# Binding a phenylalanine strand and its lysine-rich rim: serial mutations in a helical minibinder

A phenylalanine gives this site its character: it lies in a β-strand beside a valine, a short way along the chain from two consecutive lysines in a loop. A binder here must satisfy both greasy surface and positive charge. The target is an MvaI/BcnI restriction endonuclease domain-containing protein from Bacteroidales, and the binder is a 79-residue minibinder. All structures and binding outcomes here are computed from predicted interfaces; none has been measured.

Target sequence: MNENWPEIVADLSPYLKPEAVKGDYLRDIGYCLRYLGWKKTNGTMVFRDVKPSGGDGSGQPDILLCKKGKDGVPSPALPVVIELPDREPSGRLALSMRLLKLDIGLYIGKNIRLYYQAPGYKDEPVCVFTADFQKDDMNGSAICDLLLYDSFSPDKMVDFVTDALRRL

Starting binder sequence: SESEHLIAKLAELAALLMKLPNKEFAATMVYNMVYALANPDEDEADDPDAVEITKEIVVKMLAQYGYDPEEMERFLSSN

Here is the predicted structure of the unmutated complex.
């Protein structure tokens, strides 16, 4: 069990109630990702709502996770779309994935879901993996392992979602 | 202060990038780093090298788009 998962459940479970405010949910998801090693100051965690005047942000994910290459330059790696738990996923994640040309996307709402756009499989990304906000959910532990910045890699993500798709 | 001046130059650069074709994501990335430096919360206030790391990253990022690193360093250091 990844040690971060029970803490993430504790921090985010309060937002599963109808009174939840999206801005507070987004902020606390950002803190969870910060503890997993993603940082705003080095360009590895980018928030849509923090942008210069004149951009409308259409098609940007709520958070874009970026991995630094060997040259120290961050490259887009995983779009994250966040919805309040009483909402169903919109098309925002799929749009973000298409515009960024990223085949894997993360949805965080009433639970955590991985979406995968497999070559030739479907016209749109498919949910291949779901973790519920329960402290003993091994799927949540697996998500944390994938999202640890220091061990994160696009190749690991592809291997994971390819395997998950076969098990559908 | 020197940090405040650099933060202001980076914000100006992000605004210029927003006006260029195909640079909107780069501008958002730069602006996020600037905002974090200007508004440190408890978790990010303990990174004393963040300003220098941010400048280094921005210069390297722009070099991938064909911008001269020495010119970008001069812009970011200018008064």
């Amino acid at each position: 069990m990844n040690e971060n998962w029970p803490e993430i459940v504790a921090d985010l479970s309060p937002y599963l109630k109808p009174e939840a405010v999206k801005g507070d949910y987004l902020r606390d998801i950002g803190y969870c990702l910060r503890y997993l090693g993603w940082k705003k100051t080095n360009g590895t965690m980018v928030f849509r709502d923090v942008k210069p005047s004149g951009g409308d942000g259409s098609g940007q994910p709520d958070i874009l996770l970026c991995k630094k290459g060997k040259d120290g330059v961050p490259s887009p790696a995983l779009p994250v779309v966040i919805e309040l738990p009483d909402r169903e996923p919109s098309g925002r994640l799929a749009l973000s994935m298409r515009l960024l040309k990223l085949d894997i996307g993360l949805y965080i709402g009433k639970n955590i879901r991985l979406y995968y756009q497999a070559p030739g499989y479907k016209d749109e990304p498919v949910c291949v993996f779901t973790a519920d906000f329960q402290k003993d959910d091994m799927n949540g532990s697996a998500i944390c392992d994938l999202l640890l910045y220091d061990s994160f890699s696009p190749d690991k993500m592809v291997d994971f979602v390819t395997d998950a798709l076969r098990r559908l | 202060s020197e940090s405040e001046h650099l933060i202001a130059k980076l914000a100006e650069l992000a605004a210029l990038l927003m006006k260029l074709p195909n640079k909107e994501f780069a501008a958002t990335m730069v602006y996020n780093m600037v905002y974090a430096l200007a508004n440190p919360d408890e978790d990010e206030a303990d990174d004393p090298d963040a300003v220098e790391i941010t400048k280094e990253i921005v210069v390297k990022m722009l070099a991938q788009y064909g911008y001269d690193p020495e010119e970008m360093e001069r812009f970011l250091s200018s008064n």

The phenylalanine is the target's F47, its neighbor V46, and the lysines K39 and K40. Proline-bearing loops (P52, P76) and a leucine pair (L99, L100) complete the surface. In the starting model, helix 2 of the binder does most of the work. Its N32 hydrogen-bonds to the backbone of F47 and V50, M29 rests against V46, Y31 covers V50, K51 and P52, and F25 meets Q60 and L100. In the loop after this helix, E44 forms a salt bridge with R34. Each variant below is compared with the best design so far, the baseline.

## D41->E

Affinity for the target after D41->E: predicted to be essentially unchanged. The residue lies in the loop after helix 2, where the aspartate only grazes the target's K40. The glutamate forms a salt bridge with K40, and D43 gains one with R34. Both acids suit this basic rim, and the extra pairing seems to add little overall. The baseline keeps D41.

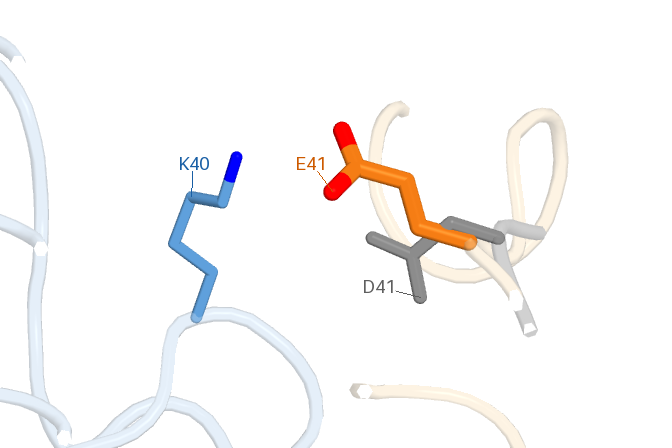
Close-up of D41->E beside the target's K40, with the old side chain gray, the new one orange and the target's residues blue. Dashes in these pictures mark polar contacts in a single prediction; a bond that most other predictions lack is treated as absent in the text.

## N32->P, M33->N and D43->N

Carrying N32->P, M33->N and D43->N, the binder is probably a much weaker binder than the baseline. N32 and M33 sit mid-helix 2, and D43 in the following loop. The baseline's N32 touches V46 and V50 and hydrogen-bonds to the backbone of F47 and V50, while M33 and D43 make only slight contact with G43 and R34. The model finds no reliable placement for the variant, so no new contacts can be read. Proline disfavors helix interiors and lacks asparagine's amide side chain, a plausible cause, though the three mutations are not separated. The baseline stands.

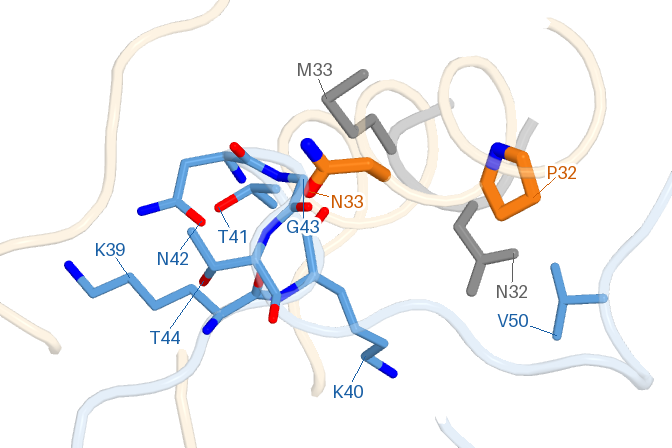
Close-up of N32->P and M33->N near the target's K39, K40, T41, N42, G43, T44 and V50.

## K19->E

K19->E on the target: probable improvement, and a large one. Position 19 is in the loop between helices 1 and 2, and neither lysine nor glutamate holds a steady contact with the target. The changes appear elsewhere: E24 hydrogen-bonds to Q60, M29 reaches C66, and I53 meets N42. These may contribute, but the contacts do not show how reversing the charge at position 19 produces them. K19->E enters the baseline.

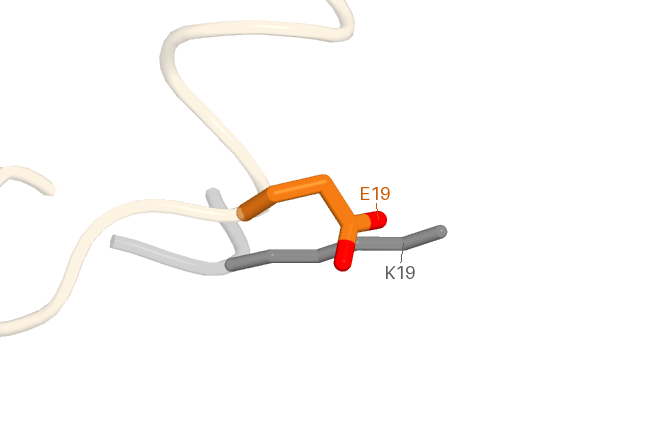
Close-up of K19->E, with no target residue close enough to be drawn.

## L37->V

L37->V, compared with the baseline, is predicted to reduce affinity for the target greatly. Near the end of helix 2, L37 lies against T41, and the shorter valine only brushes it. M29 also loses C66 and P74, and M33 loses T41, while new contacts form at K51, P61 and N42. The likeliest reading is that valine fills less of the space beside T41. The baseline retains L37.

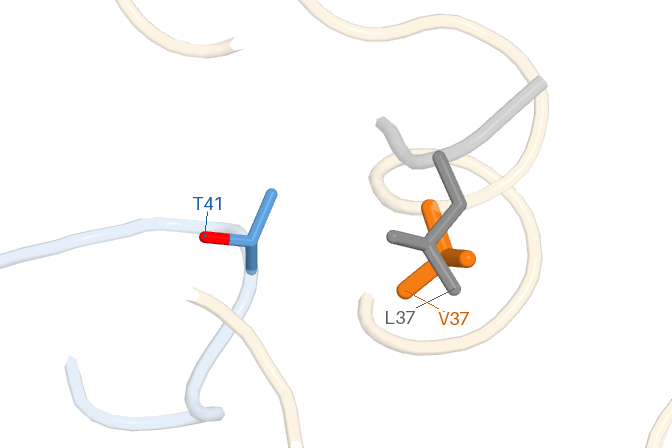
Close-up of L37->V beside the target's T41.

## L20->D

Let's talk about L20->D. It is predicted to hurt binding to the target badly. This loop residue has no steady target contact before or after, yet the whole pose shifts. D47 and D49 gain contact with K39, D49 through a salt bridge, while M29 loses C66 and P74 and M33 loses T41. The new charge pairing evidently does not compensate, and the direct contacts of position 20 do not explain why. The baseline keeps L20.

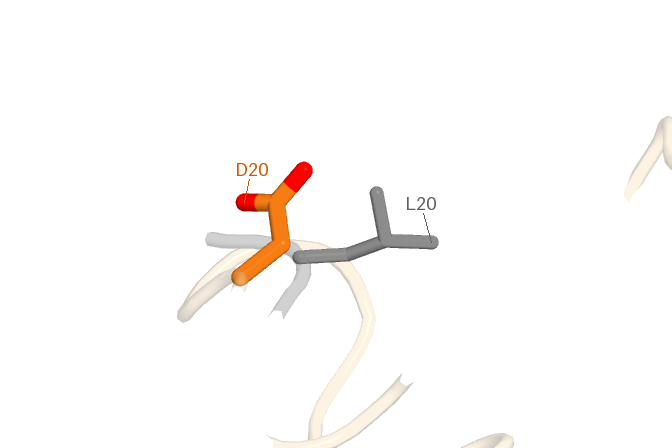
Close-up of L20->D, with no target residue close enough to be drawn.

## A36->Q and I57->D

Affinity for the target after A36->Q and I57->D: predicted to be improved. A36, on helix 2, touches only K40. Q36 touches K40, V46 and F47 and hydrogen-bonds to the backbone of F47. On helix 3, I57 trades its contacts with N42 and P74 for D57's contact with V73. The pose shifts, and F25 gains a backbone hydrogen bond to Q60. Glutamine's longer, polar side chain plausibly suits the strand, but the pair is tested only together. Both mutations join the baseline.

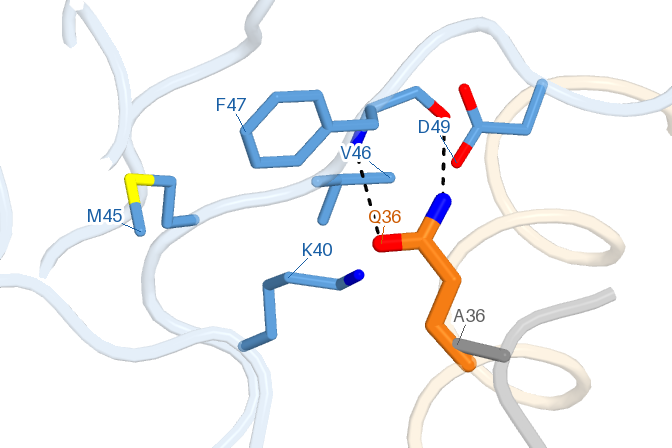
Close-up of A36->Q near the target's K40, M45, V46, F47 and D49.

## N22->S

Carrying N22->S, the binder is probably a weaker binder than the baseline. At the start of helix 2, N22 rests on L99, which the smaller serine scarcely reaches. F25 loses its backbone hydrogen bond to Q60 and M29 its contact with P76, although N32 gains a hydrogen bond to Q60. The smaller side chain probably leaves L99 less well covered. N22 stays in the baseline.

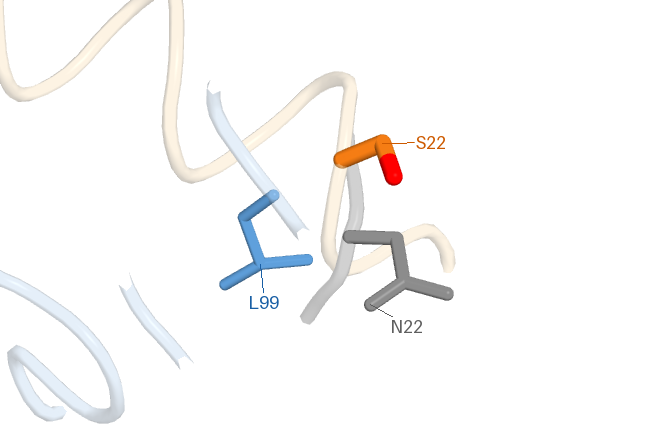
Close-up of N22->S beside the target's L99.

## Y31->R

Y31->R on the target: probable impairment. Y31 lies on helix 2 and covers the target's V50 and P52, whereas R31 has no steady contact. The pose shifts: K9 now reaches D71 and G72, but M29 loses P76, M33 loses P74 and Y35 loses V50. A charged arginine is likely a poor substitute for an aromatic ring against valine and proline. The baseline keeps Y31.

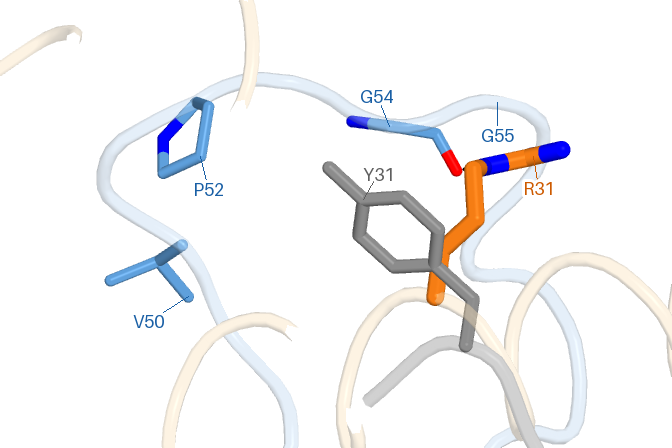
Close-up of Y31->R near the target's V50, P52, G54 and G55.

## F25->A

F25->A, compared with the baseline, is predicted to enhance affinity for the target. F25, on helix 2, touches Q60, L99 and L100 and makes a backbone hydrogen bond to Q60. A25 keeps that bond and the L99 contact. P21 now also meets L99, N32 meets D49 and I53 meets P74, although D43 loses its salt bridge with R34. The aromatic bulk may simply be unnecessary here, with neighbors sharing the leucine surface. F25->A enters the baseline.

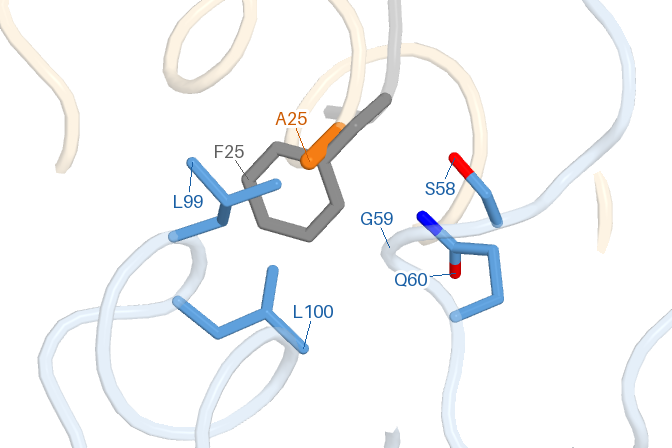
Close-up of F25->A near the target's S58, G59, Q60, L99 and L100.

## N22->S, L37->V and Q64->R

Let's talk about N22->S, L37->V and Q64->R. Together they are predicted to help binding to the target. In this baseline N22 only skims L99 and K101, while S22 rests on L99 and hydrogen-bonds to its backbone. V37 keeps T41 but gives up N42. On helix 3, Q64 barely meets S75 and P76, and R64 hydrogen-bonds to S75 and to the backbone of P76. Arginine's longer reach plausibly helps. N22->S and L37->V each look harmful alone on earlier baselines, so their effects seem to depend on context, and no single mutation can take the credit. All three join the baseline.

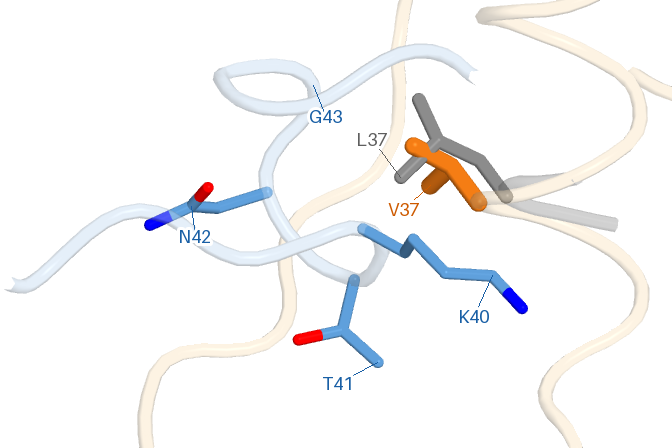
Close-up of L37->V near the target's K40, T41, N42 and G43.

## E24->L and D47->V

Affinity for the target after E24->L and D47->V: predicted to be greatly reduced. E24, on helix 2, touches and hydrogen-bonds to S53; L24 meets P52 instead. In the loop before helix 3, D47 pairs with K39 and hydrogen-bonds to T41, whereas V47 sits against the target's L26 and F47. The pose shifts, and S22 and A25 lose their hydrogen bonds. Replacing two acids with greasy side chains removes polar partners, a likely cause, though the shares are unresolved. The baseline keeps both acids.

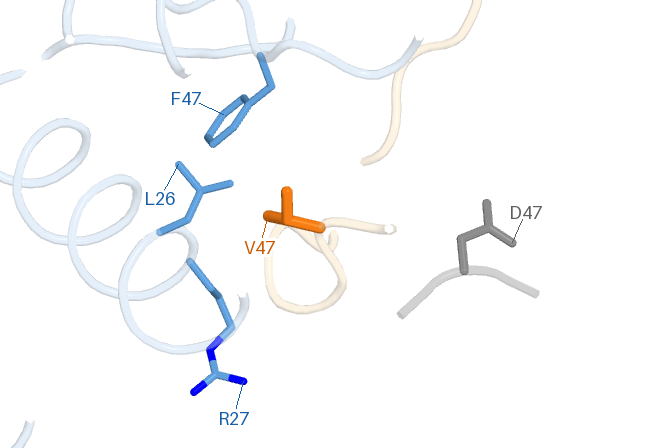
Close-up of D47->V near the target's L26, R27 and F47.

## M33->Q, D43->V and Y65->I

Carrying M33->Q, D43->V and Y65->I, the binder is probably a far weaker binder than the baseline. M33 covers G43, V46 and P74 from helix 2. Y65, on helix 3, lies against L100 and K101 and hydrogen-bonds to the backbone of L100. D43 only grazes the target's Y31. The variant has no trustworthy pose. Isoleucine cannot replace tyrosine's hydroxyl, and glutamine is more polar than methionine; either could matter. The baseline is unchanged.

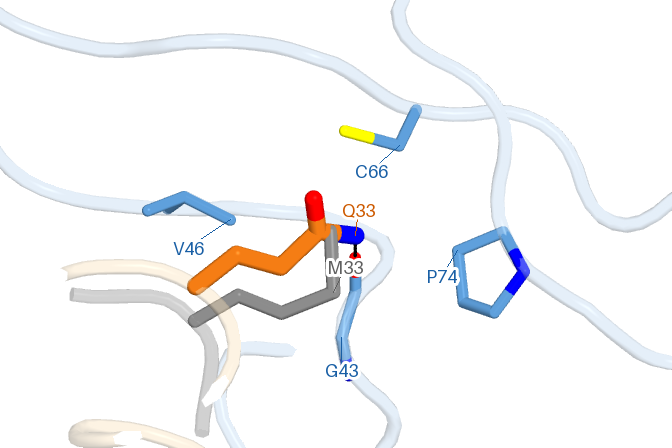
Close-up of M33->Q near the target's G43, V46, C66 and P74.

## M29->H, Q36->I and D41->E

M29->H, Q36->I and D41->E on the target: probable severe impairment. M29 rests on L64 and P76, Q36 touches V46 and F47 and hydrogen-bonds to the backbone of F47, and D41 pairs with K40. Again the model cannot settle the complex. Isoleucine cannot supply glutamine's hydrogen bond, one likely contributor; D41->E alone looks neutral on an earlier baseline. None of the three is carried forward.

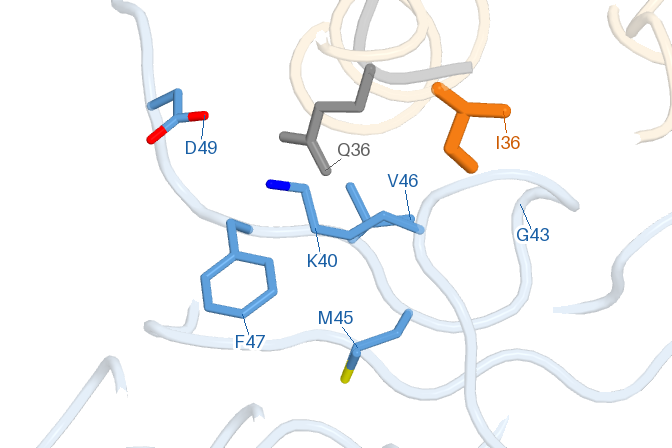
Close-up of Q36->I near the target's K40, G43, M45, V46, F47 and D49.

## M18->P

M18->P, compared with the baseline, is predicted to preserve affinity for the target. M18, in the loop before helix 2, touches S53, and P18 has no steady contact. A11 takes up S53, and E24 gains G55 and a hydrogen bond to the backbone of D56, while A14 and T28 lose P52 and Y31 loses V50. These gains and losses may roughly cancel. The baseline keeps M18.

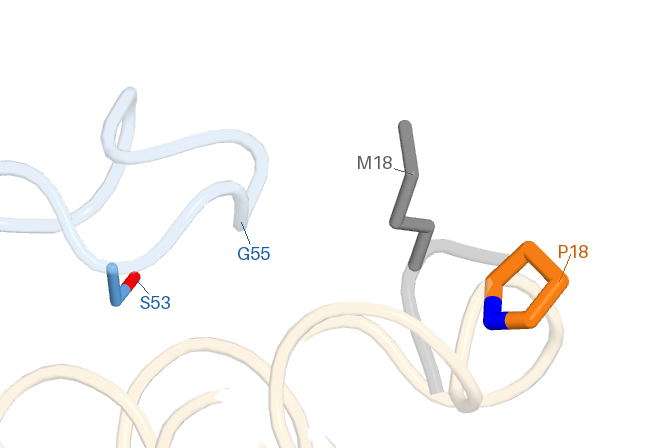
Close-up of M18->P near the target's S53 and G55.

## Q36->K and Y65->Q

Let's talk about Q36->K and Y65->Q. Together they are predicted to hurt binding to the target severely. The baseline's Q36 and Y65 contribute hydrogen bonds to the backbone of F47 and L100, and contacts with V46, F47, L100 and K101. No dependable pose emerges for the variant. Lysine adds positive charge near a lysine-rich rim, and glutamine lacks tyrosine's ring; both are plausible faults, but they are not separated. The baseline holds.

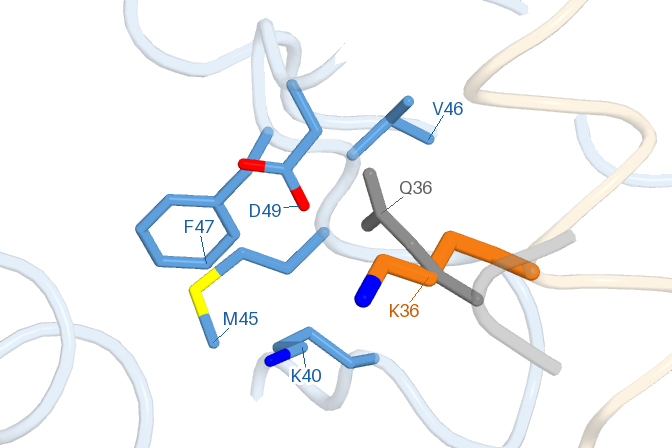
Close-up of Q36->K near the target's K40, M45, V46, F47 and D49.

## P21->Y, D43->E and K60->I

Affinity for the target after P21->Y, D43->E and K60->I: predicted to be greatly reduced. At the start of helix 2, P21 touches L99; Y21 reaches G59, Q60, L99 and L100 and hydrogen-bonds to the backbone of G59. E43 grazes the target's Y31 and R34, and I60, on helix 3, loses K60's contact with V73. The pose shifts, and S22 loses L99 entirely. The larger tyrosine may displace its neighbor, so its added contacts come at a cost. The baseline remains.

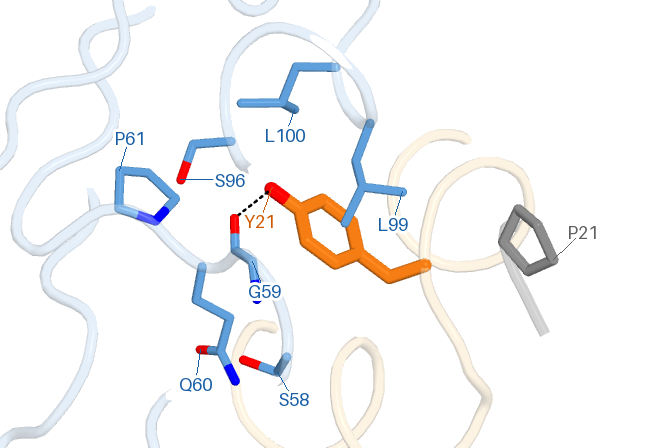
Close-up of P21->Y near the target's S58, G59, Q60, P61, S96, L99 and L100.

## A11->L, E24->D and M33->W

Carrying A11->L, E24->D and M33->W, the binder is probably a weaker binder than the baseline. On helix 1, L11 covers P52 more fully than A11. D24 keeps the hydrogen bond to S53 but loses some contact, and W33 retains G43, V46 and P74 while adding a hydrogen bond to the backbone of G43. However, S22 loses L99 and I53 loses P74. Tryptophan's bulk may disturb the fit, but the trio leaves this open. The baseline keeps all three original residues.

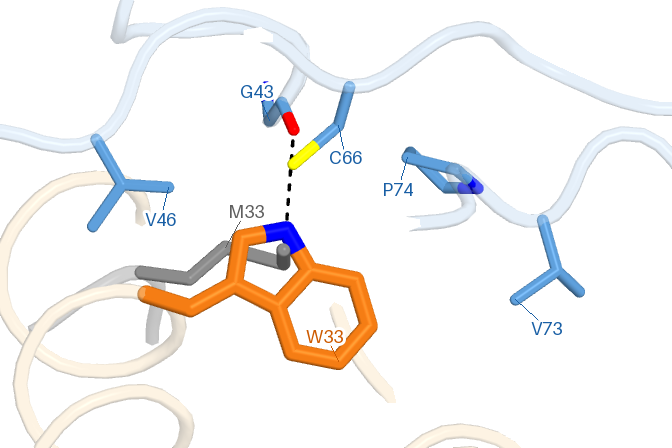
Close-up of M33->W near the target's G43, V46, C66, V73 and P74.

## A14->D

A14->D on the target: probable impairment. A14, on helix 1, rests on P52. D14 instead touches and hydrogen-bonds to S53, while T28 loses P52. An acid is probably less suited than a small nonpolar residue to the proline surface. The baseline keeps A14.

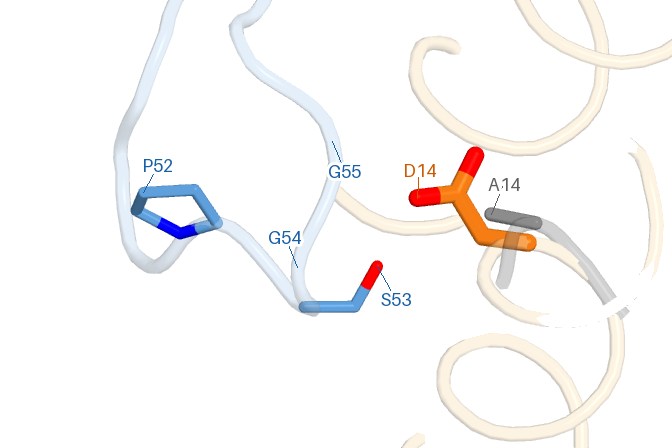
Close-up of A14->D near the target's P52, S53, G54 and G55.

## The final design

The overall best is the baseline carrying K19->E, A36->Q, I57->D, F25->A, N22->S, L37->V and Q64->R, predicted to bind far more strongly than the starting design.

Final binder sequence: SESEHLIAKLAELAALLMELPSKEAAATMVYNMVYQVANPDEDEADDPDAVEITKEDVVKMLARYGYDPEEMERFLSSN

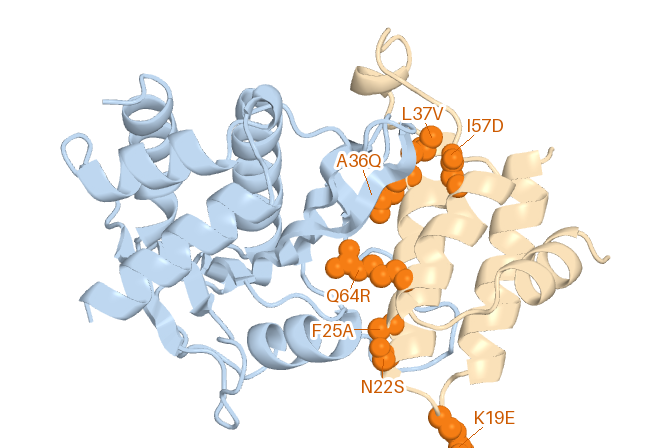
The whole final complex, with the target pale blue, the binder pale orange and the side chains that differ from the start as orange spheres.

## What this target wants from a binder

The predictions favor a helix 2 that presents different chemistry along its length. Near L99, compact residues serve: A25 has the clearest support, while S22 is favored only in its later context. Y31 should stay aromatic against V50 and P52. M33 suits G43, V46 and P74, since its polar and tryptophan replacements all appear in weaker combinations. Q36 is the best-supported partner for F47, offering a hydrogen bond to its backbone, although every test there includes other mutations. V37 is acceptable at T41 in the final context, not in the earlier one.

Around the lysines, the predictions favor acids: D41 with K40, D47 and D49 with K39, and E44 with K40. D41 tolerates glutamate, at least on the starting design. E24 is worth keeping for S53. On helix 3, R64 suits S75 and P76, and Y65 suits L100 and K101, both with the doubt that grouped mutations leave. Small, nonpolar A14 is favored beside P52, whereas M18 appears replaceable.

The predictions advise against charge on the V50 and P52 surface, against greasy replacements for the acids facing K39 and S53, and against judging a mutation by its own contacts alone. Positions 19 and 20 touch nothing steadily, yet changes there are predicted to have large effects.